# Shaping a minibinder against a DUF2922 protein

The target was a DUF2922 domain-containing protein from Jeotgalicoccus, possibly a single domain of it: MEEKLVMVFITNQEKRYTLTINNPKEGLTAAEVEAEAARLIAENVLRPSQGIPVSLYSAKIVNTSTEVLK

The starting design was a 93-residue minibinder: MSEEEFRRFVIAWLILARLLSLRRRRIALKALEEFIEGKISVKEMEKVKRKFFPDSDMKIPSMEIVRRHRDEVRREVREEVEELEEEEEEEED

The predicted pose of the binder on its target:
Amino acid sequence: MEEKLVMVFITNQEKRYTLTINNPKEGLTAAEVEAEAARLIAENVLRPSQGIPVSLYSAKIVNTSTEVLK
Amino acid sequence: MSEEEFRRFVIAWLILARLLSLRRRRIALKALEEFIEGKISVKEMEKVKRKFFPDSDMKIPSMEIVRRHRDEVRREVREEVEELEEEEEEEED
Repeated sequence: MEEKLVMVFITNQEKRYTLTINNPKEGLTAAEVEAEAARLIAENVLRPSQGIPVSLYSAKIVNTSTEVLK
Repeated sequence: MSEEEFRRFVIAWLILARLLSLRRRRIALKALEEFIEGKISVKEMEKVKRKFFPDSDMKIPSMEIVRRHRDEVRREVREEVEELEEEEEEEED
């Protein structure tokens, strides 16, 4: 099973920027993700082409697994 | 500008590494330490970035920029390593 943390930010251009973390901490809470996202925004360290991120729009843990049924 | 870009790269890397599992965070922080000391190449650092932060817009700075500015970030990187060591102690008893 492979886990990814997928964070979507809204930028100052009203565009969406997606930031993915492969194999995030086990048991991440919404509060932990929100805290680190807020820190990224406050430190003003992200420069995607979509614009400067100003808020976290969504955060999801995506799990990928394959079951062979035949 | 290149100095500012270098500091943004280091700070972003440190923050993003906090979202990784402890094992992965150690690998990411060790890679950053070795990179700023000139022990691994830009190409090797790019591979680590793609492994852990595949969608990031972080640009790996050149070794010239690293050598010029690395003294300015050594303390911040060391502090993050110390925080990791505290978390590892809490996990191990």

The site on the target combined a helix bearing Glu36, Arg39, Leu40 and Glu43, strands carrying Leu5, Met7 and Tyr17 to Asn22, and loops around Lys25 and Val45 to Gln50. The binder met it mainly through its first helix and the loop after its third.

All structures and binding effects here were predicted by computer, and none was measured. Each trial changed the best design so far, which I call the parent sequence.

## Trial 1. F53I, D55G and D57N

In the binder's loop, Phe53 touched target Ile21, and Asp55 hydrogen-bonded to target Thr20. Binder Asp57 lay against target Tyr17 and Pro48, bonding to Tyr17 and the Ser49 backbone.

With F53I, D55G and D57N, the binder was predicted to grip the target about the same, so the parent sequence stayed. Ile53 still reached target Ile21, while Gly55 and Asn57 made no lasting contact. Apparently the aspartates' bonds were worth little, perhaps because water competes well for exposed polar groups.

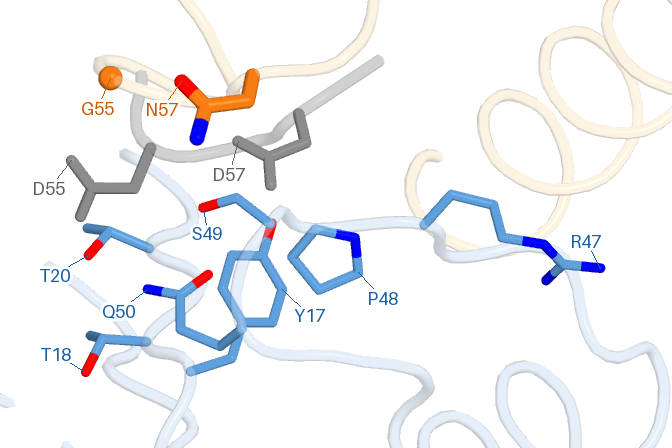
D57N and D55G near target Tyr17, Thr20, Pro48 and Ser49, with old side chains gray, new ones orange and target residues blue. Here and below, any dashes link polar atoms that lie close in one sampled model; the text goes by what most predictions agree on, which may be fewer bonds.

## Trial 2. D57R

D57R reversed the charge of binder Asp57, beside target Tyr17, Pro48 and Ser49.

The variant was modelled to be about as good a binder as the parent sequence, which remained. Arg57 hydrogen-bonded to target Ser49, and the backbone of binder Ser56 took over bonding to target Tyr17. Charge alone seemed to matter little here.

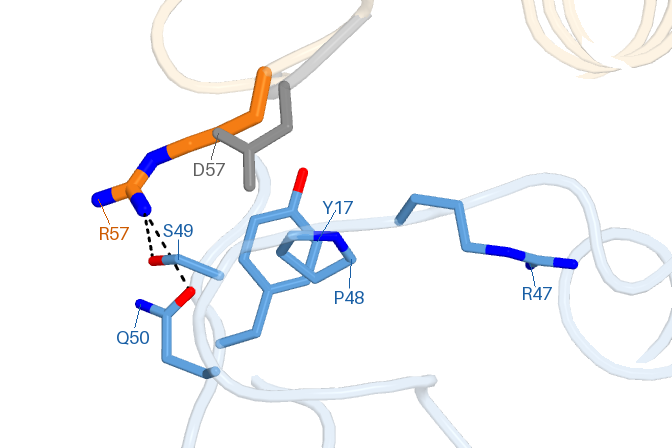
D57R beside target Tyr17, Pro48 and Ser49.

## Trial 3. M45R, D57P and D71S

D57P replaced the same aspartate. M45R and D71S altered the binder's third and fourth helices, where Met45 and Asp71 had no regular contact with the target.

Modelled in complex, this variant seemed a weaker binder and was dropped. Arg45 and Ser71 stayed clear of the interface. Pro57 rested against target Tyr17, Leu46, Arg47 and Pro48 without hydrogen bonds, and binder Leu16 lost target Leu19. Proline's rigidity was a plausible cause, though this trial did not isolate it.

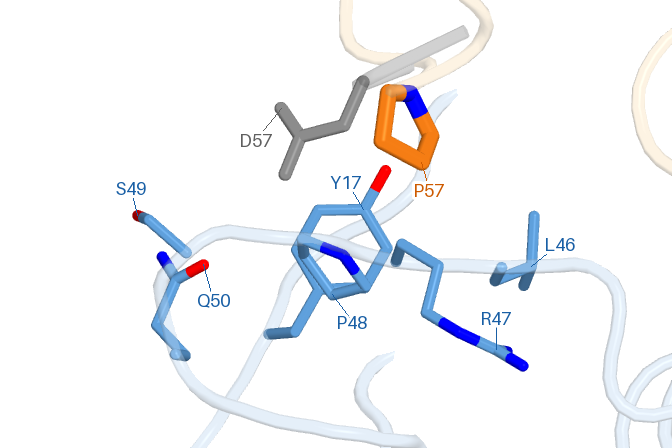
D57P with target Tyr17 and Leu46 to Gln50.

## Trial 4. I15R, P54Y and D55Y

Ile15, in the binder's first helix, nestled against target Glu36, Arg39, Leu40 and Glu43. In the binder's loop, Pro54 touched target Thr20 and Asn22, and Asp55 bonded to target Thr20.

Versus the parent sequence, the I15R, P54Y and D55Y variant was predicted to bind more weakly, and was discarded. Arg15 formed a salt bridge with target Glu43 but brought its positive charge near target Arg39. Tyr54 made a backbone bond with target Thr20, which Tyr55 only grazed. Repulsion and the loss of a compact hydrophobic side chain may have outweighed the new bonds.

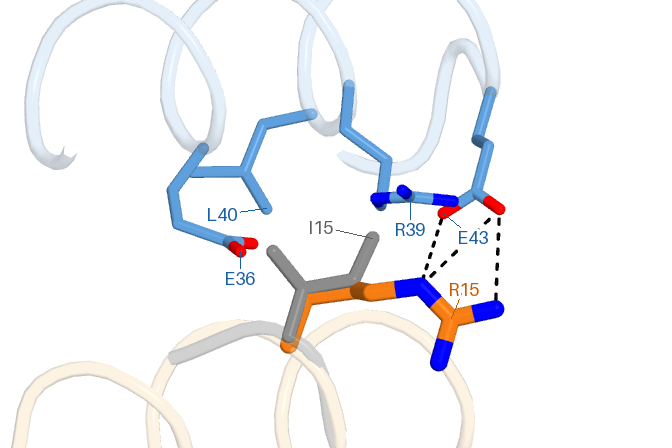
I15R among target Glu36, Arg39, Leu40 and Glu43.

## Trial 5. A12V, R18Q and L19E

These changes all fell in the binder's first helix. Ala12 touched target Val45, and Arg18 formed a salt bridge with target Glu36. Binder Leu19 sat among target Leu5, Met7, Ile21, Leu28 and Glu36.

If I had to sum up the prediction, it would be far worse, and the parent sequence stayed. The variant could not be placed reliably on the target, leaving no contacts to read. I suspected L19E, since it would push a carboxylate into a largely hydrophobic pocket beside another glutamate. The bulkier valine and the removal of arginine could also have contributed.

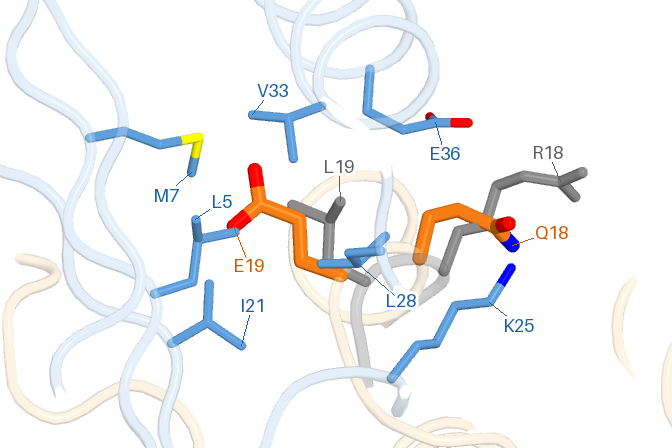
L19E and R18Q, laid onto the parent sequence's pose, near target Leu5, Met7, Leu28 and Glu36.

## Trial 6. L20E, P54H and S56L

Among these binder loop residues, Leu20 touched target Ile21, Pro54 met target Thr20 and Asn22, and Ser56 brushed target Tyr17 and Leu19.

Introduced into the parent sequence, L20E, P54H and S56L produced no net change in predicted binding and were not kept. Glu20 only skimmed the target, but His54 gained a backbone bond with target Thr20, and Leu56 reached target Leu19. Binder Ser21 and Arg24 also picked up contacts. Gains and losses may have cancelled.

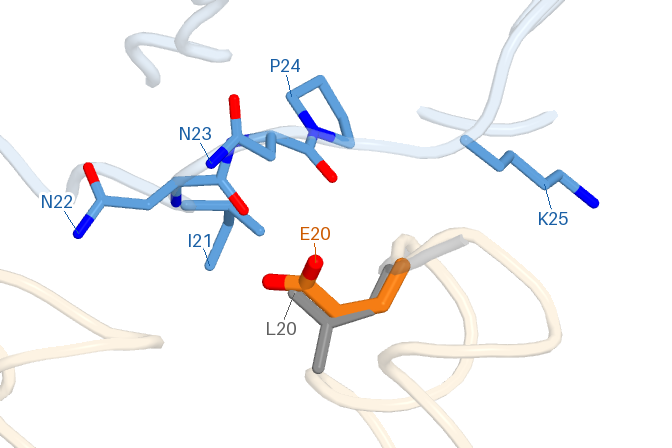
L20E alongside target Ile21 to Lys25.

## Trial 7. R18G, L20H and F52W

Binder Arg18 paired with target Glu36, and binder Leu20 touched target Ile21. Phe52, in the binder's third helix, shared a backbone hydrogen bond with target Asn22.

With R18G, L20H and F52W, the binder was expected to grip the target worse, and the changes were dropped. Trp52 kept its bond, and His20 added bonds to the backbone of target Asn22 and Asn23. However, Gly18 lost target Glu36, binder Leu16 lost target Leu19, and binder Leu19 lost target Met7. Glycine favors helices poorly and may have loosened this stretch.

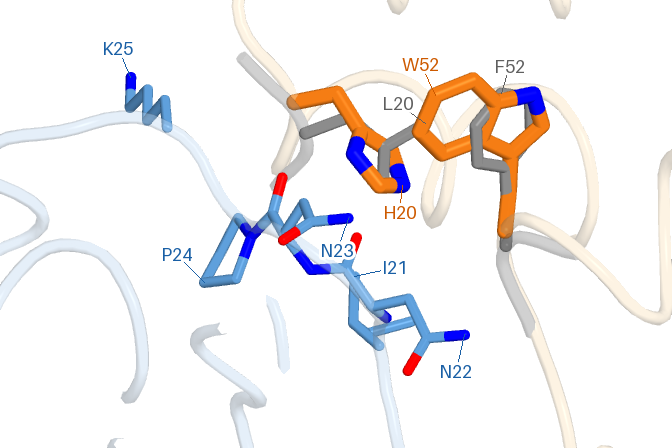
L20H and F52W around target Ile21, Asn22 and Asn23.

## Trial 8. R8K, R18K and S21T

Arg8, in the binder's first helix, lay against target Val45 and the like-charged Arg47. Binder Arg18 paired with target Glu36, and binder Ser21 brushed target Asn23 to Lys25.

The R8K, R18K and S21T variant was predicted to be a worse binder than the parent sequence, which stayed. Both lysines sat near target arginines. Lys8 no longer rested on target Arg47, Lys18 lacked the salt bridge, and binder Ile15 lost target Glu43. Thr21 remained peripheral. Arginine's broad, flat tip may have offered a fit that lysine could not.

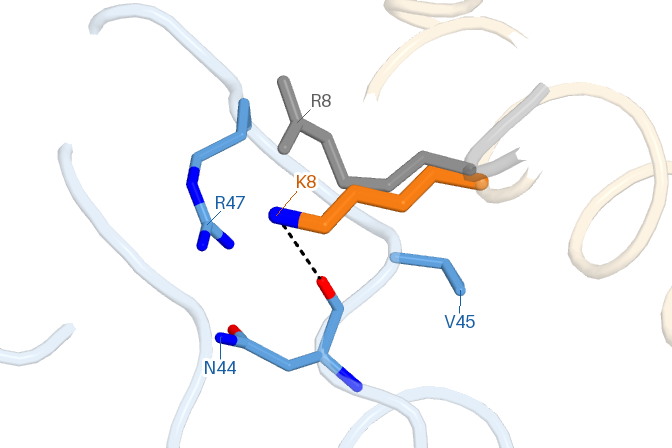
R8K near target Asn44, Val45 and Arg47.

## Trial 9. P54N

P54N replaced the binder loop proline that leaned on target Thr20 and Asn22.

In the modelled complex, the variant seemed no different as a binder and was not retained. Asn54 exchanged those contacts for a backbone hydrogen bond with target Thr20. Unlike proline, it had a backbone NH to offer, but the trade was apparently even.

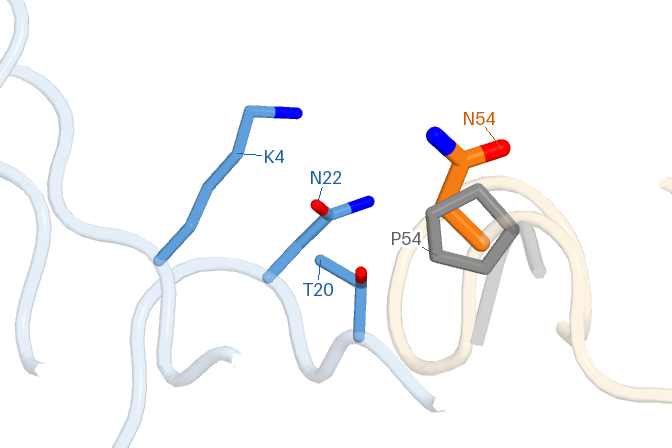
P54N beside target Thr20 and Asn22.

## Trial 10. D57Q

D57Q put a longer, neutral amide in place of binder Asp57, which contacted target Tyr17, Pro48 and Ser49.

Versus the parent sequence, the variant was predicted to be the stronger binder, and it became the new parent sequence. Gln57 kept target Pro48 and the bond to the Ser49 backbone, adding hydrogen bonds to target Ser49 and Gln50. Binder Ser56 bonded to target Tyr17, as it had with Arg57. Glutamine probably had the reach and the donor and acceptor groups to engage this loop more fully than aspartate, asparagine or arginine.

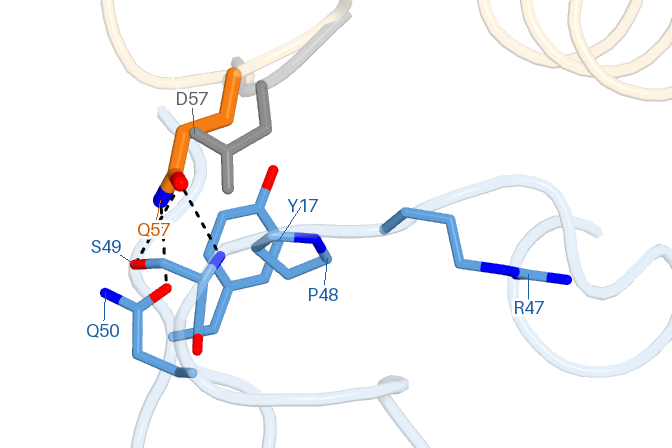
D57Q with target Tyr17, Pro48, Ser49 and Gln50.

## Trial 11. E3L

E3L changed Glu3, at the start of the binder's first helix and away from the target.

In a word, the prediction was neutral, so Glu3 stayed. Leu3 was equally out of reach, and its hydrophobic side chain presumably had nothing on the target to cover.

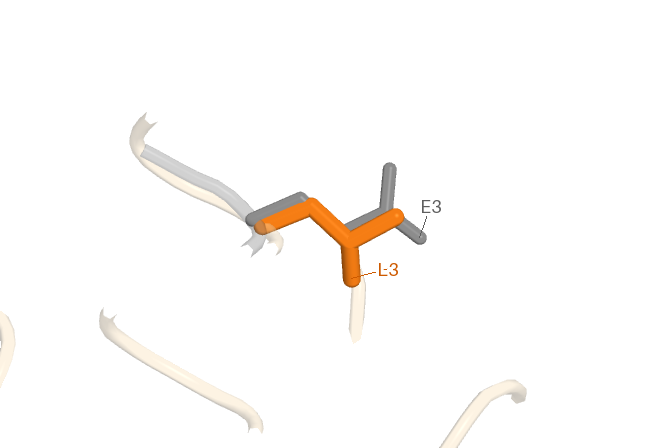
E3L, with no target residue near enough to draw.

## Trial 12. V42P

V42P replaced Val42, in the binder's third helix and outside the interface.

The change produced no net shift in predicted binding and was left behind. Pro42 did not engage the target either. Proline often disrupts helices, but any effect here apparently spared the binding surface.

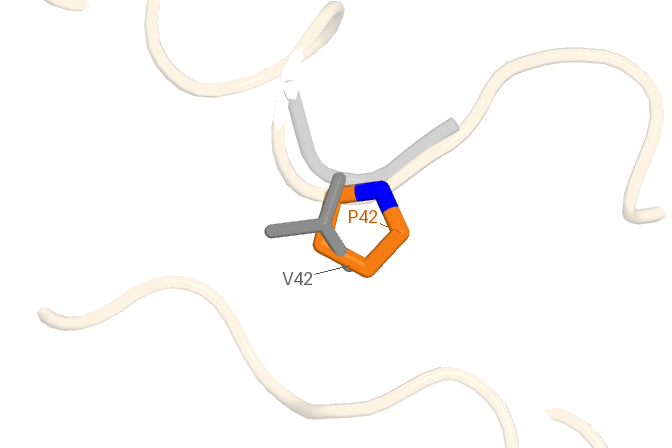
V42P, with no target residue close enough to show.

## Trial 13. Q57P

Q57P replaced the binder glutamine that touched target Pro48 and bonded to target Ser49 and Gln50.

With Q57P, the binder was predicted to hold the target less well, so Gln57 stayed. Pro57 touched target Tyr17 and Pro48 but made no hydrogen bonds. Binder Leu16, Ser21 and Ser56 lost contacts with target Leu19, Asn23 and Tyr17, respectively. Since Asn57 had shed its contacts without apparent cost in trial 1, proline probably did extra harm by constraining the backbone.

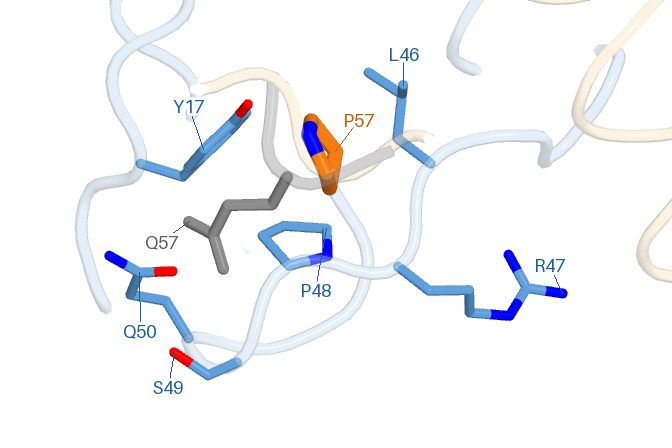
Q57P near target Tyr17, Pro48, Ser49 and Gln50.

## Trial 14. L16I

L16I changed the branching of Leu16, in the binder's first helix, which lay against target Leu19, Ile21 and Leu40.

The variant was computed to be about as good a binder as the parent sequence and was not adopted. Ile16 kept the same partners, although binder Leu19 lost target Ile21. This hydrophobic patch seemed to accept either isomer.

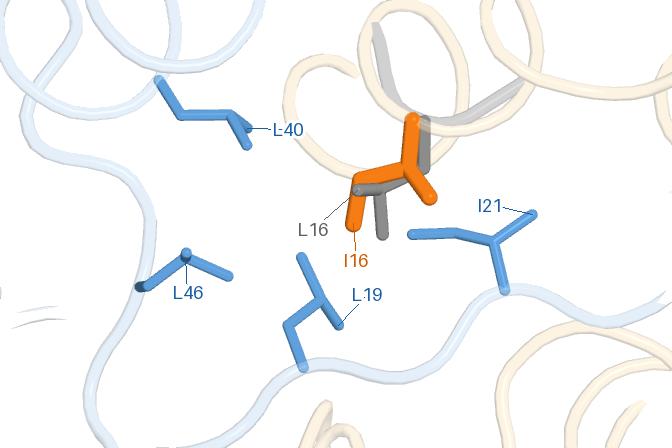
L16I against target Leu19, Ile21 and Leu40.

## Trial 15. L16I, R24A and E34D

L16I, facing that same patch, now came with R24A and E34D in the binder's second helix. Arg24 only brushed target Asn23, and Glu34 had no persistent target contact.

Modelled with the target, this variant seemed a stronger binder, and all three changes entered the parent sequence. Their own contacts were essentially unchanged. Elsewhere, binder Leu19 gained target Val33, binder Phe52 gained target Asn23, and binder Phe53 lost target Ile21. Because L16I alone was neutral, the gain presumably needed at least one second-helix change, perhaps through subtle repositioning. The contacts did not settle this.

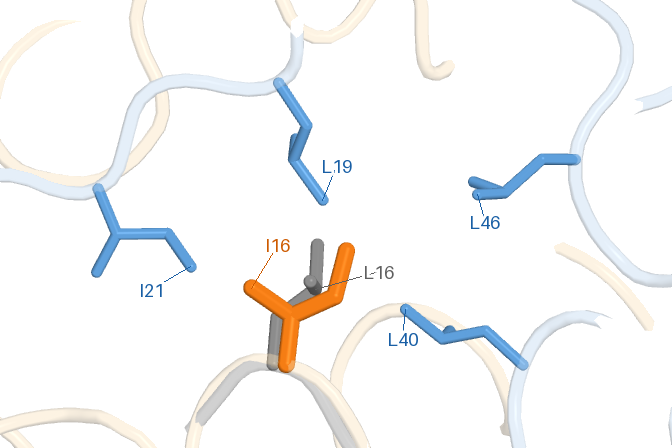
L16I with target Leu19, Ile21, Leu40 and Leu46.

## Trial 16. L19P, F53H and D55W

Binder Leu19 now sat among target Leu5, Met7, Leu28, Val33 and Glu36, sharing a backbone bond with target Lys25. Binder Phe53 grazed target Thr20, and binder Asp55 grazed target Tyr17 and Thr18.

Versus the parent sequence, the L19P, F53H and D55W variant was predicted to bind far more weakly, and was discarded. Pro19 kept the backbone bond but lost target Met7 and Val33. His53 stayed marginal, while Trp55 reached target Leu19. An underfilled pocket and a strained helix end were likely causes, although L19P was not tested alone.

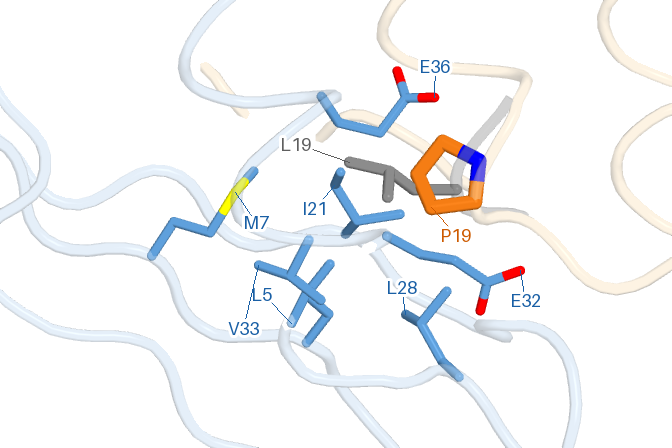
L19P among target Leu5, Met7, Leu28, Val33 and Glu36.

## Trial 17. L20Q

L20Q placed a polar side chain where binder Leu20 touched target Ile21.

I would sum up this prediction as neutral, and Leu20 stayed. Gln20 only skimmed target Ile21 to Lys25. Binder Phe53 regained target Ile21, while binder Phe52 lost target Asn23. As with Glu20 earlier, the leucine's contact seemed replaceable.

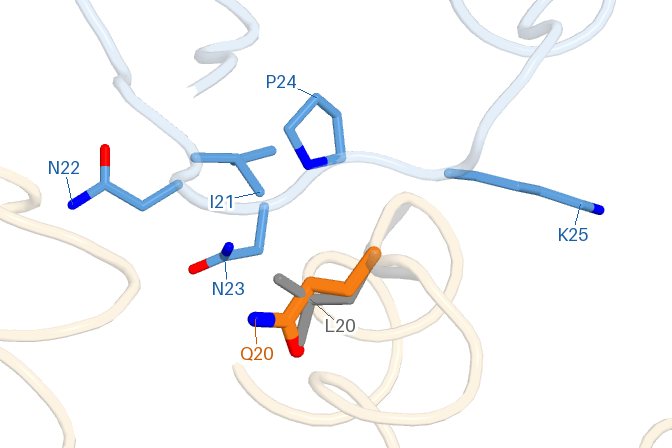
L20Q beside target Ile21 to Lys25.

## What the predictions favored

The best design came from trial 15 and carried L16I, R24A, E34D and D57Q. It was predicted to bind far better than the start, with a confidently modelled interface.

Its sequence was: MSEEEFRRFVIAWLIIARLLSLRARRIALKALEDFIEGKISVKEMEKVKRKFFPDSQMKIPSMEIVRRHRDEVRREVREEVEELEEEEEEEED

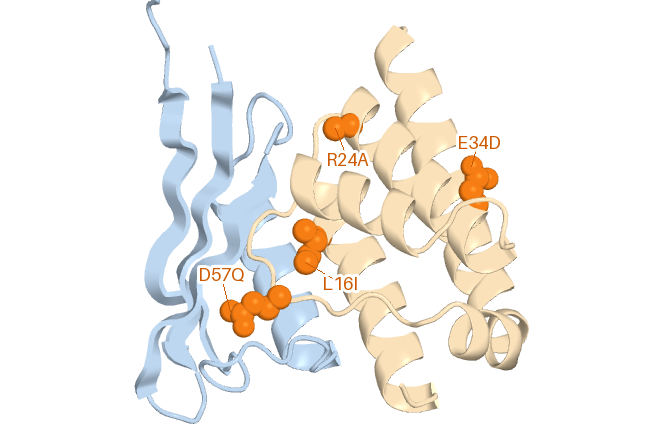
The final complex, with the target pale blue, the binder pale orange and side chains that differ from the start as orange spheres.

The predictions favored a hydrophobic face on the binder's first helix. Ile11 and Ala12 covered target Val45, Ile15 lay along the target helix, and leucine or isoleucine at 16 met target Leu19, Ile21 and Leu40. Binder Leu19 filled the pocket around target Leu5, Met7 and Leu28. Arginines at binder positions 8 and 18 looked worth keeping, although the final Arg18 touched target Glu36 without a salt bridge.

Backbone hydrogen bonds tied binder Ser21, Lys51, Phe52 and Ser56 to target Asn23, Asn22 and Tyr17. The best-supported side-chain choice was glutamine at binder position 57, bonding to target Ser49 and Gln50. Binder positions 20 and 54 tolerated polar replacements.

The predictions argued against proline at binder position 57. Less certainly, because these came with other changes, they disfavored arginine at 15, glycine at 18, lysines at 8 and 18, and especially glutamate or proline at 19.